# Mutating a minibinder against a TACK group aspartyl protease

Target, an aspartyl protease from the TACK group: MLEPLIRENDMGKTMITIKLYGPSGTAELESLVDTGVTFTKISRSLASKIGLKPKRNILTQVATGEFVSRSAGTLEGELEGVKDLIPVVIGEDHEPAVIGYTTLEILGFKVNPITEKLESTHAVEY

Starting binder: SPIKVYLVEESELQEVLREILRELGVDEEFEVTDDIAFRVGGREIIVWRLSDDRYVIVVNEAEAQ

Structure prediction before any mutation:
Amino acid sequence: MLEPLIRENDMGKTMITIKLYGPSGTAELESLVDTGVTFTKISRSLASKIGLKPKRNILTQVATGEFVSRSAGTLEGELEGVKDLIPVVIGEDHEPAVIGYTTLEILGFKVNPITEKLESTHAVEY
Amino acid sequence: SPIKVYLVEESELQEVLREILRELGVDEEFEVTDDIAFRVGGREIIVWRLSDDRYVIVVNEAEAQ
């Protein structure tokens, strides 16, 4: 049975699965979608596995108000047949992965401003 | 939270950025020569180079509090 690429978890939070294409391999990432998060965050171990080469460091503000420098790069992501380059940041292995708003916009998804739920701008034909 | 994302080609980058700054009420001009992140008027603007000729601009319109 094919798993749904976009679903809700037990707490009603939106989960999606995206495929990531790196220089050294590919991976599937199921993660929460958080519209308050700018960039998709992947773990250091996942980044190493697929060979992501960070191009820059970027300051991000965490919930405590502190600024944290994170390694950042670009790789291809794919959701429901749409593949494009997406920006990612690298987090520590103990931090949850999250799919950020920029990835959604690039891959053709939008957040409903009333419900705050994901809506695809694409129709999938079989 | 209104995060706005603009997908732009290199030839449009400075014009789009200027328009974004004008909409935020910012009268300053910023030179963009590499990938940058900066704050203006309490808002974060990130210019991210996706490829040789494609950029994404991210504007977080919510003020940090």

All structures and outcomes below were computed by a model and remain unverified by experiment.

## 1. Asp35Glu and Leu50His

In the starting binder, the first reference, Asp35 formed a salt bridge with target Arg56, and Leu50 lay against target Leu85 and Ile86. The predicted effect on the binder's hold: looser. The variant could not be placed reliably, perhaps because polar histidine suited that greasy patch poorly.

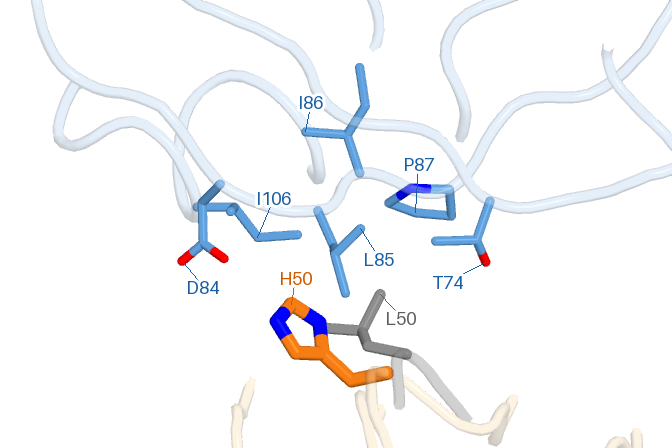
Leu50His overlaid on the earlier pose near target Leu85 and Ile86, with the old side chain gray, the new orange and target residues blue. These views use one predicted model apiece and draw its polar contacts as dashes; only those that persist from model to model count as bonds in the text.

## 2. Arg54Met and Val58Ala

Binder Arg54 paired with target Asp84, and Val58 rested on target Thr38 and Phe39. Predicted binding seemed weaker than the reference's. The pose became uncertain; losing either the charge or the hydrophobic bulk could have been responsible.

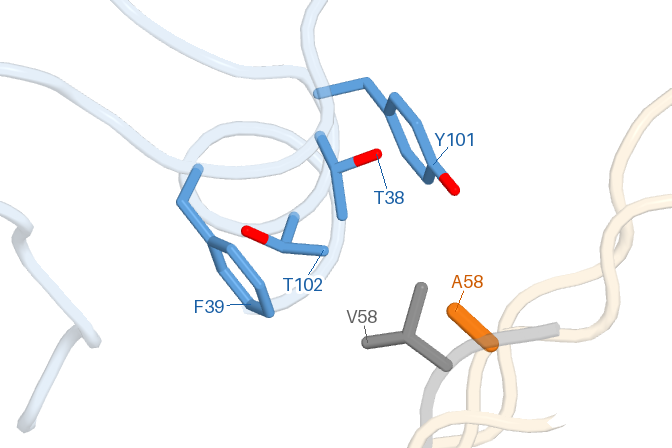
Val58Ala near target Thr38 and Phe39.

## 3. Leu50Glu and Arg54Gln

These mutations replaced the binder's contacts with target Leu85, Ile86 and Asp84. I read the prediction as a loss for binding. No dependable pose emerged, plausibly because an acid arrived near Asp84 just as its positive partner left.

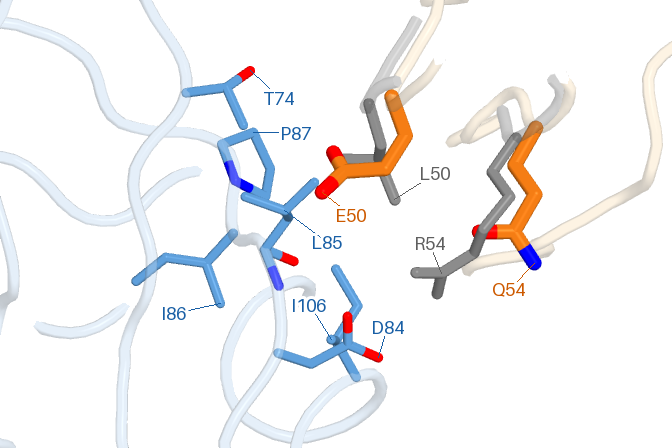
Leu50Glu and Arg54Gln overlaid on the earlier pose near target Asp84, Leu85 and Ile86.

## 4. Ala62Leu and Glu63Leu

Neither binder loop residue had a steady target contact. The model flagged this variant as probably far tighter, and it became the reference. Leu62 met target Gln61 and Phe67, while Leu63 touched target Gln61, Ala63 and Gly65 and made a backbone hydrogen bond to Gln61. Binder Asn60 also gained a hydrogen bond to target Thr38. Together, the leucines apparently turned an idle loop into an anchor.

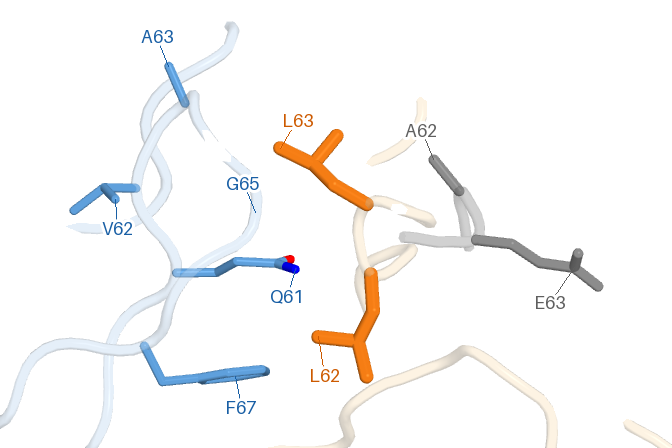
Ala62Leu and Glu63Leu near target Gln61 and Phe67, with the old binder overlaid on the new pose.

## 5. Asp35Ala and Trp48Leu

Binder Asp35 touched target Arg56, while Trp48 covered target Phe39, Ala72, Gly73 and Pro87 and hydrogen-bonded to Thr74. The computed hold was far looser, with no trustworthy pose. Leucine offers neither tryptophan's broad face nor its hydrogen bond donor, though Asp35Ala may have contributed.

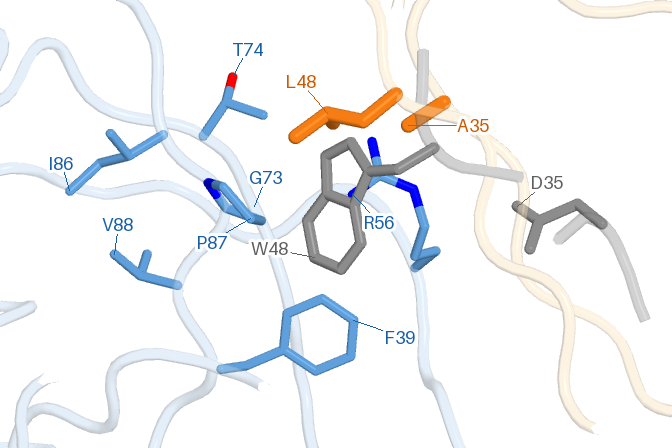
Trp48Leu and Asp35Ala near target Phe39, Arg56 and Thr74.

## 6. Ile3Thr and Arg49Met

Binder Ile3 sat against target Gly36, Val37, Thr38 and Tyr101; Arg49 only grazed target Thr74. Modelled binding strength fell below the reference's. Met49 stayed peripheral and Thr3 kept only Tyr101, suggesting that threonine was too small or polar here.

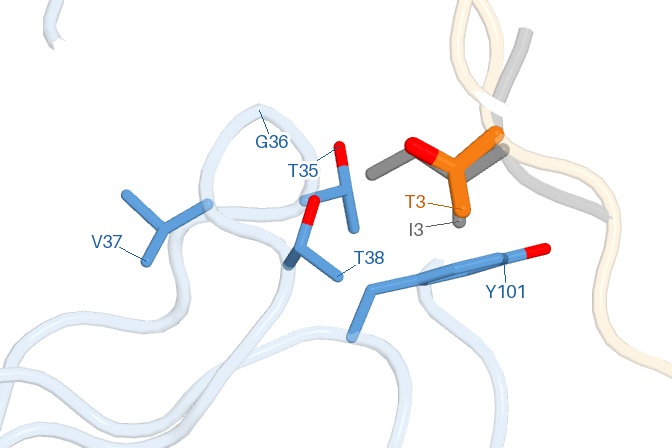
Ile3Thr near target Gly36, Thr38 and Tyr101.

## 7. Leu50Met and Ser51Glu

Binder Leu50 touched target Leu85, Ile86 and Ile106, and Ser51 brushed Leu85. To my eye, the prediction was a large loss. The model found no convincing placement. Methionine kept the hydrophobic character, so its shape or the neighbouring new charge may have interfered.

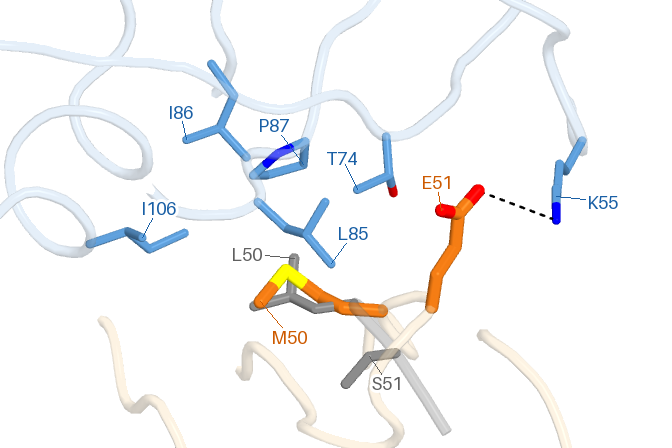
Leu50Met and Ser51Glu near target Leu85, Ile86 and Ile106.

## 8. Asp34Tyr and Arg39Gly

Binder Asp34 had no lasting contact, while Arg39 leaned on target Phe67. This variant was flagged as probably far looser. Neither new residue engaged the target, and binder Leu62 and Leu63 lost contacts with target Gln61. Glycine may have removed that loop's support and loosened its own strand.

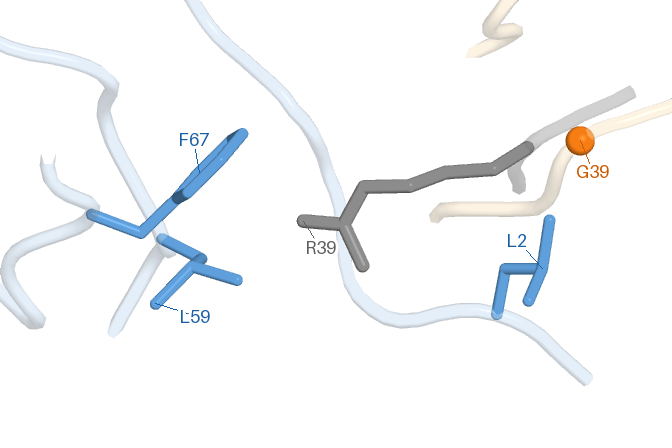
Arg39Gly near target Leu59 and Phe67.

## 9. Leu50Phe and Arg54Gln

Binder Leu50 occupied the patch around target Leu85, and Arg54 bridged to target Asp84. The expected effect on the hold: far looser. The pose was unresolved; the ring may have crowded the patch, and glutamine could not preserve the salt bridge.

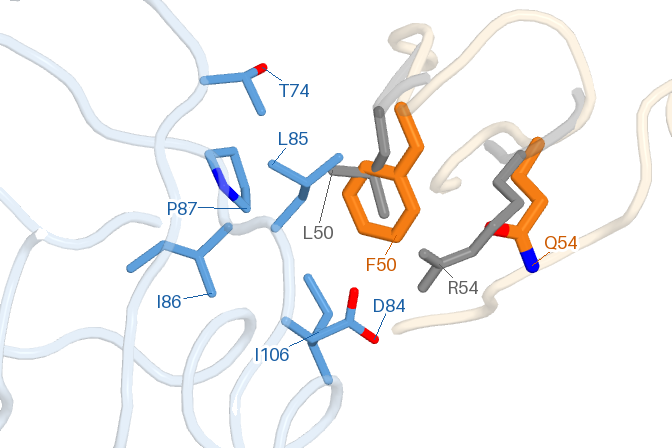
Leu50Phe and Arg54Gln overlaid on the earlier pose near target Asp84 and Leu85.

## 10. Arg39Phe and Asn60Glu

Binder Arg39 touched target Phe67, and Asn60 hydrogen-bonded to target Thr38. Predicted binding seemed stronger, making this the new reference. Glu60 kept the hydrogen bond, and Phe39 reached both target Leu59 and Phe67, a plausible home for an aromatic ring. Binder Asp35 gained a salt bridge to target Lys55, while binder Ile36 and Val47 gained backbone hydrogen bonds to target Arg56.

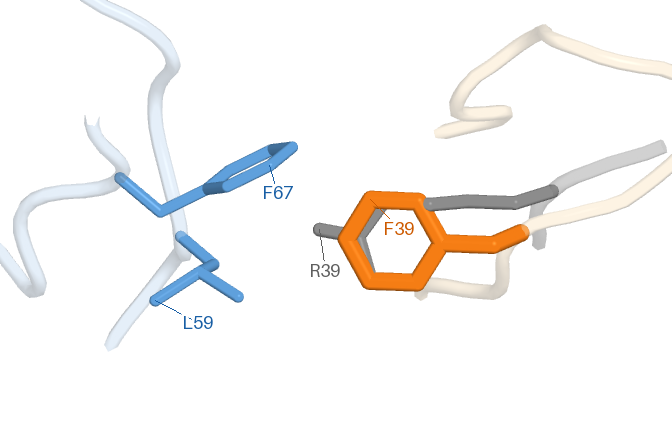
Arg39Phe near target Leu59 and Phe67.

## 11. Leu7Met and Ile36Tyr

Binder Leu7 contacted target Ile106, and Ile36 made a backbone hydrogen bond to target Arg56. I read this as a predicted gain, and it became the reference. Both contacts persisted, and binder Val56 also reached Ile106. Packing there may have improved, but the contacts did not show which mutation helped.

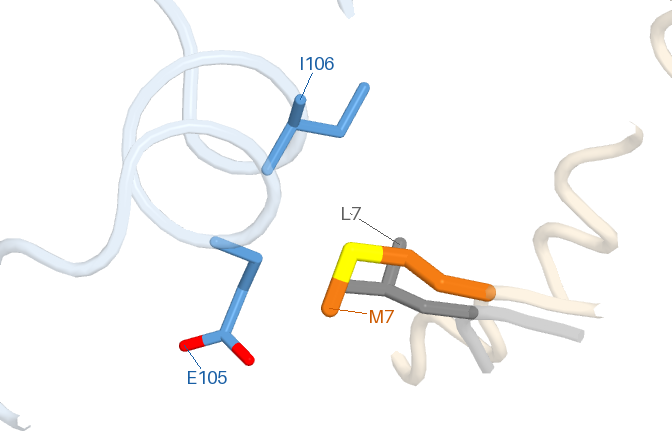
Leu7Met near target Glu105 and Ile106.

## 12. Met7Arg and Leu63Lys

Binder Met7 rested on target Ile106; Leu63 touched target Gln61 and Ala63. The model flagged the variant as probably indistinguishable from the reference, which stayed. Arg7 kept its contact and hydrogen-bonded to Ile106's backbone, whereas Lys63 retained only the backbone bond to Gln61. Gains and losses may have cancelled.

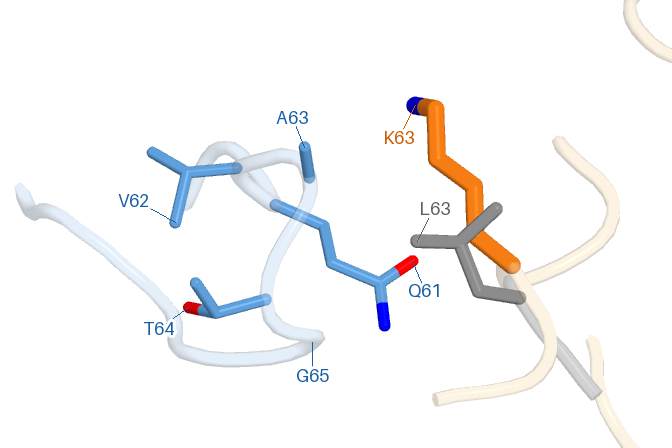
Leu63Lys near target Gln61 and Ala63.

## 13. Glu15Arg and Val56Leu

Binder Glu15, in the helix, had no regular target contact, and Val56 touched target Ile106. The predicted hold was neither tighter nor looser, so neither mutation was kept. Arg15 remained uninvolved. Leu56 added target Pro87 and Thr102, but binder Leu50 left target Leu85, suggesting an even trade.

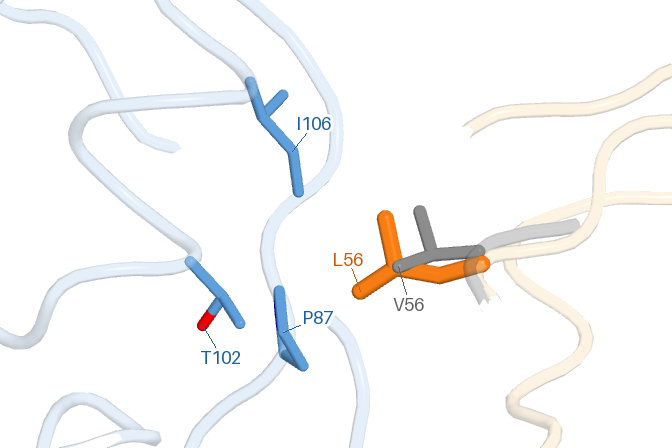
Val56Leu near target Pro87, Thr102 and Ile106.

## 14. Tyr36Trp and Glu44Pro

Binder Tyr36 made a backbone hydrogen bond to target Arg56, and Glu44 skimmed target Leu59 and Phe67. Computed binding seemed far weaker than the reference's. That hydrogen bond vanished, as did contacts with target Lys55. Proline may have distorted its strand, or tryptophan's bulk may have displaced the binder.

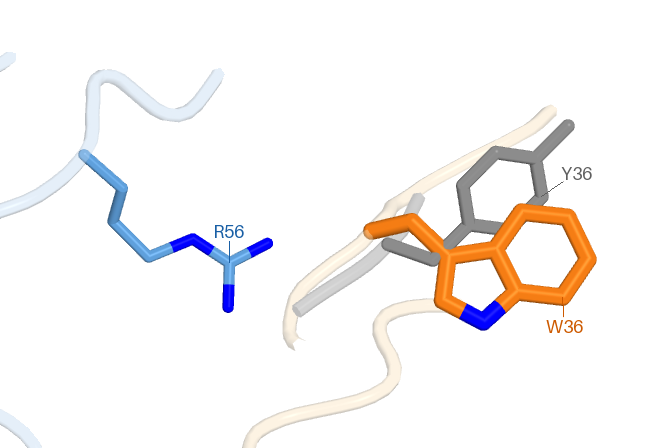
Tyr36Trp near target Arg56.

## 15. Glu60Tyr and Leu62Val

Binder Glu60 hydrogen-bonded to target Thr38, and Leu62 lay against target Gln61 and Phe67. I saw a large predicted loss here. Tyr60 touched Thr38 without the hydrogen bond, and the shorter Val62 reached only Phe67. Distant contacts also disappeared, hinting that the binder had shifted.

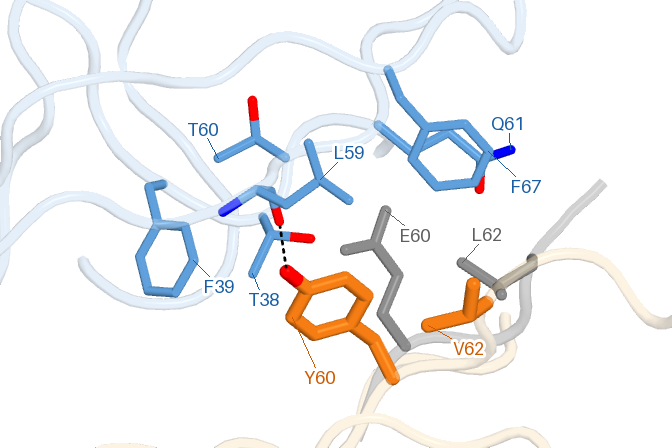
Glu60Tyr and Leu62Val near target Thr38, Gln61 and Phe67.

## 16. Ala37Gln and Val56Leu

Binder Ala37 lightly touched target Arg56, and Val56 contacted target Ile106. The variant was flagged as probably level with the reference, which stood. Gln37 hydrogen-bonded to the backbone of target Leu59, and Leu56 again added target Pro87 and Thr102. However, binder Val5 lost Thr102 and Leu50 lost target Leu85, possibly offsetting those additions.

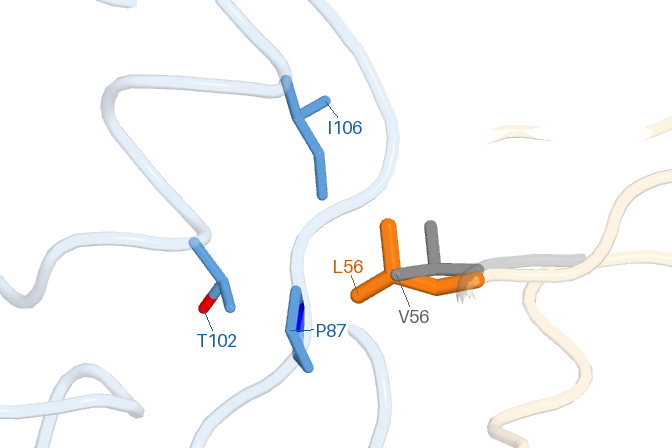
Val56Leu beside target Pro87, Thr102 and Ile106.

## 17. Glu44Ile and Arg49Gln

Binder Glu44 brushed target Leu59 and Phe67, while Arg49 made a backbone hydrogen bond to target Lys55. The modelled effect on the hold: looser. Ile44 found no steady partner, and both Gln49 and binder Trp48 lost Lys55. Glutamine has the same backbone groups, so the strand had probably moved.

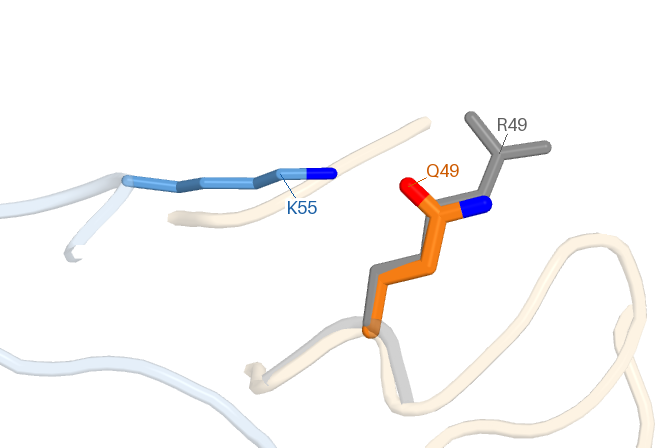
Arg49Gln near target Lys55.

## 18. Val56Thr and Val58Leu

Binder Val56 touched target Ile106, and Val58 touched target Phe39. Predicted binding seemed far weaker than the reference's, and the placement was unreliable. Threonine may have buried a hydroxyl, or leucine may have overfilled its space.

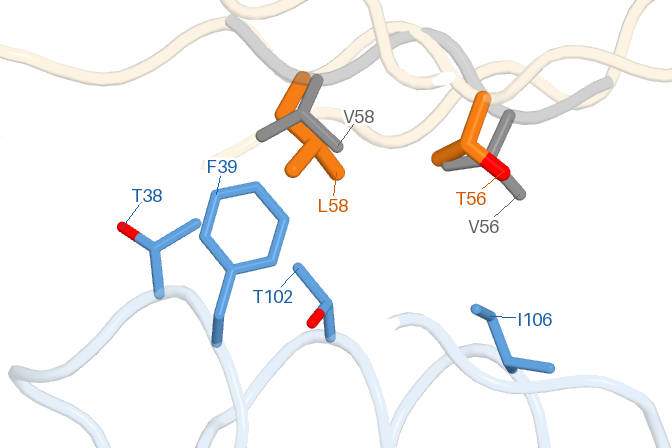
Val56Thr and Val58Leu near target Phe39 and Ile106.

## What this target wants

The best design was variant 11, predicted to bind far more tightly than the start. It carried Leu7Met, Ile36Tyr, Arg39Phe, Asn60Glu, Ala62Leu and Glu63Leu.

Final binder: SPIKVYMVEESELQEVLREILRELGVDEEFEVTDDYAFFVGGREIIVWRLSDDRYVIVVEELLAQ

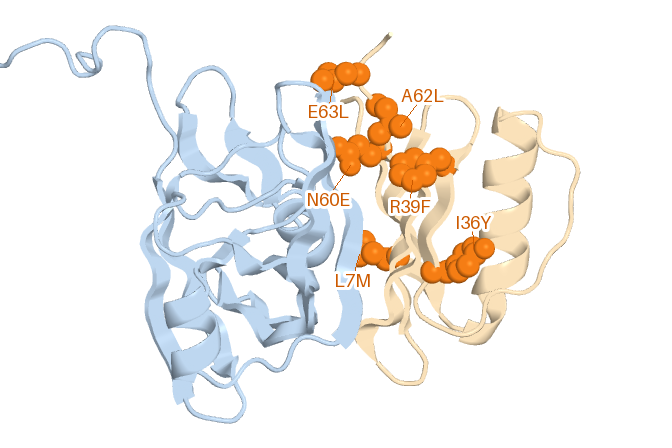
The final complex, with the target pale blue, the binder pale orange and mutated side chains as orange spheres.

Mutations came in pairs, so individual preferences remain inferences. The predictions favored a hydrophobic binder sheet: Trp48 over target Phe39 and Pro87, Val58 against Phe39, Leu50 against Leu85, Ile3 and Val5 against Tyr101, and Met7 with Val56 or Leu56 against Ile106. They also favored binder Phe39 and Leu62 around target Phe67, with the neighbouring loop backbone bonded to target Gln61.

Among polar contacts, they favored an acid at binder position 35 for target Lys55 and Arg56, arginine at 54 for target Asp84, and a hydrogen bond partner at 60 for target Thr38. Backbone bonds from binder positions 36, 47 and 49 secured the target's Lys55–Arg56 strand.

The predictions disfavored variants that shrank binder Ile3 or Trp48, replaced Leu50, Arg54 or Val58, or put glycine or proline into the strands. Extra contacts brought no predicted benefit when existing ones were lost in exchange.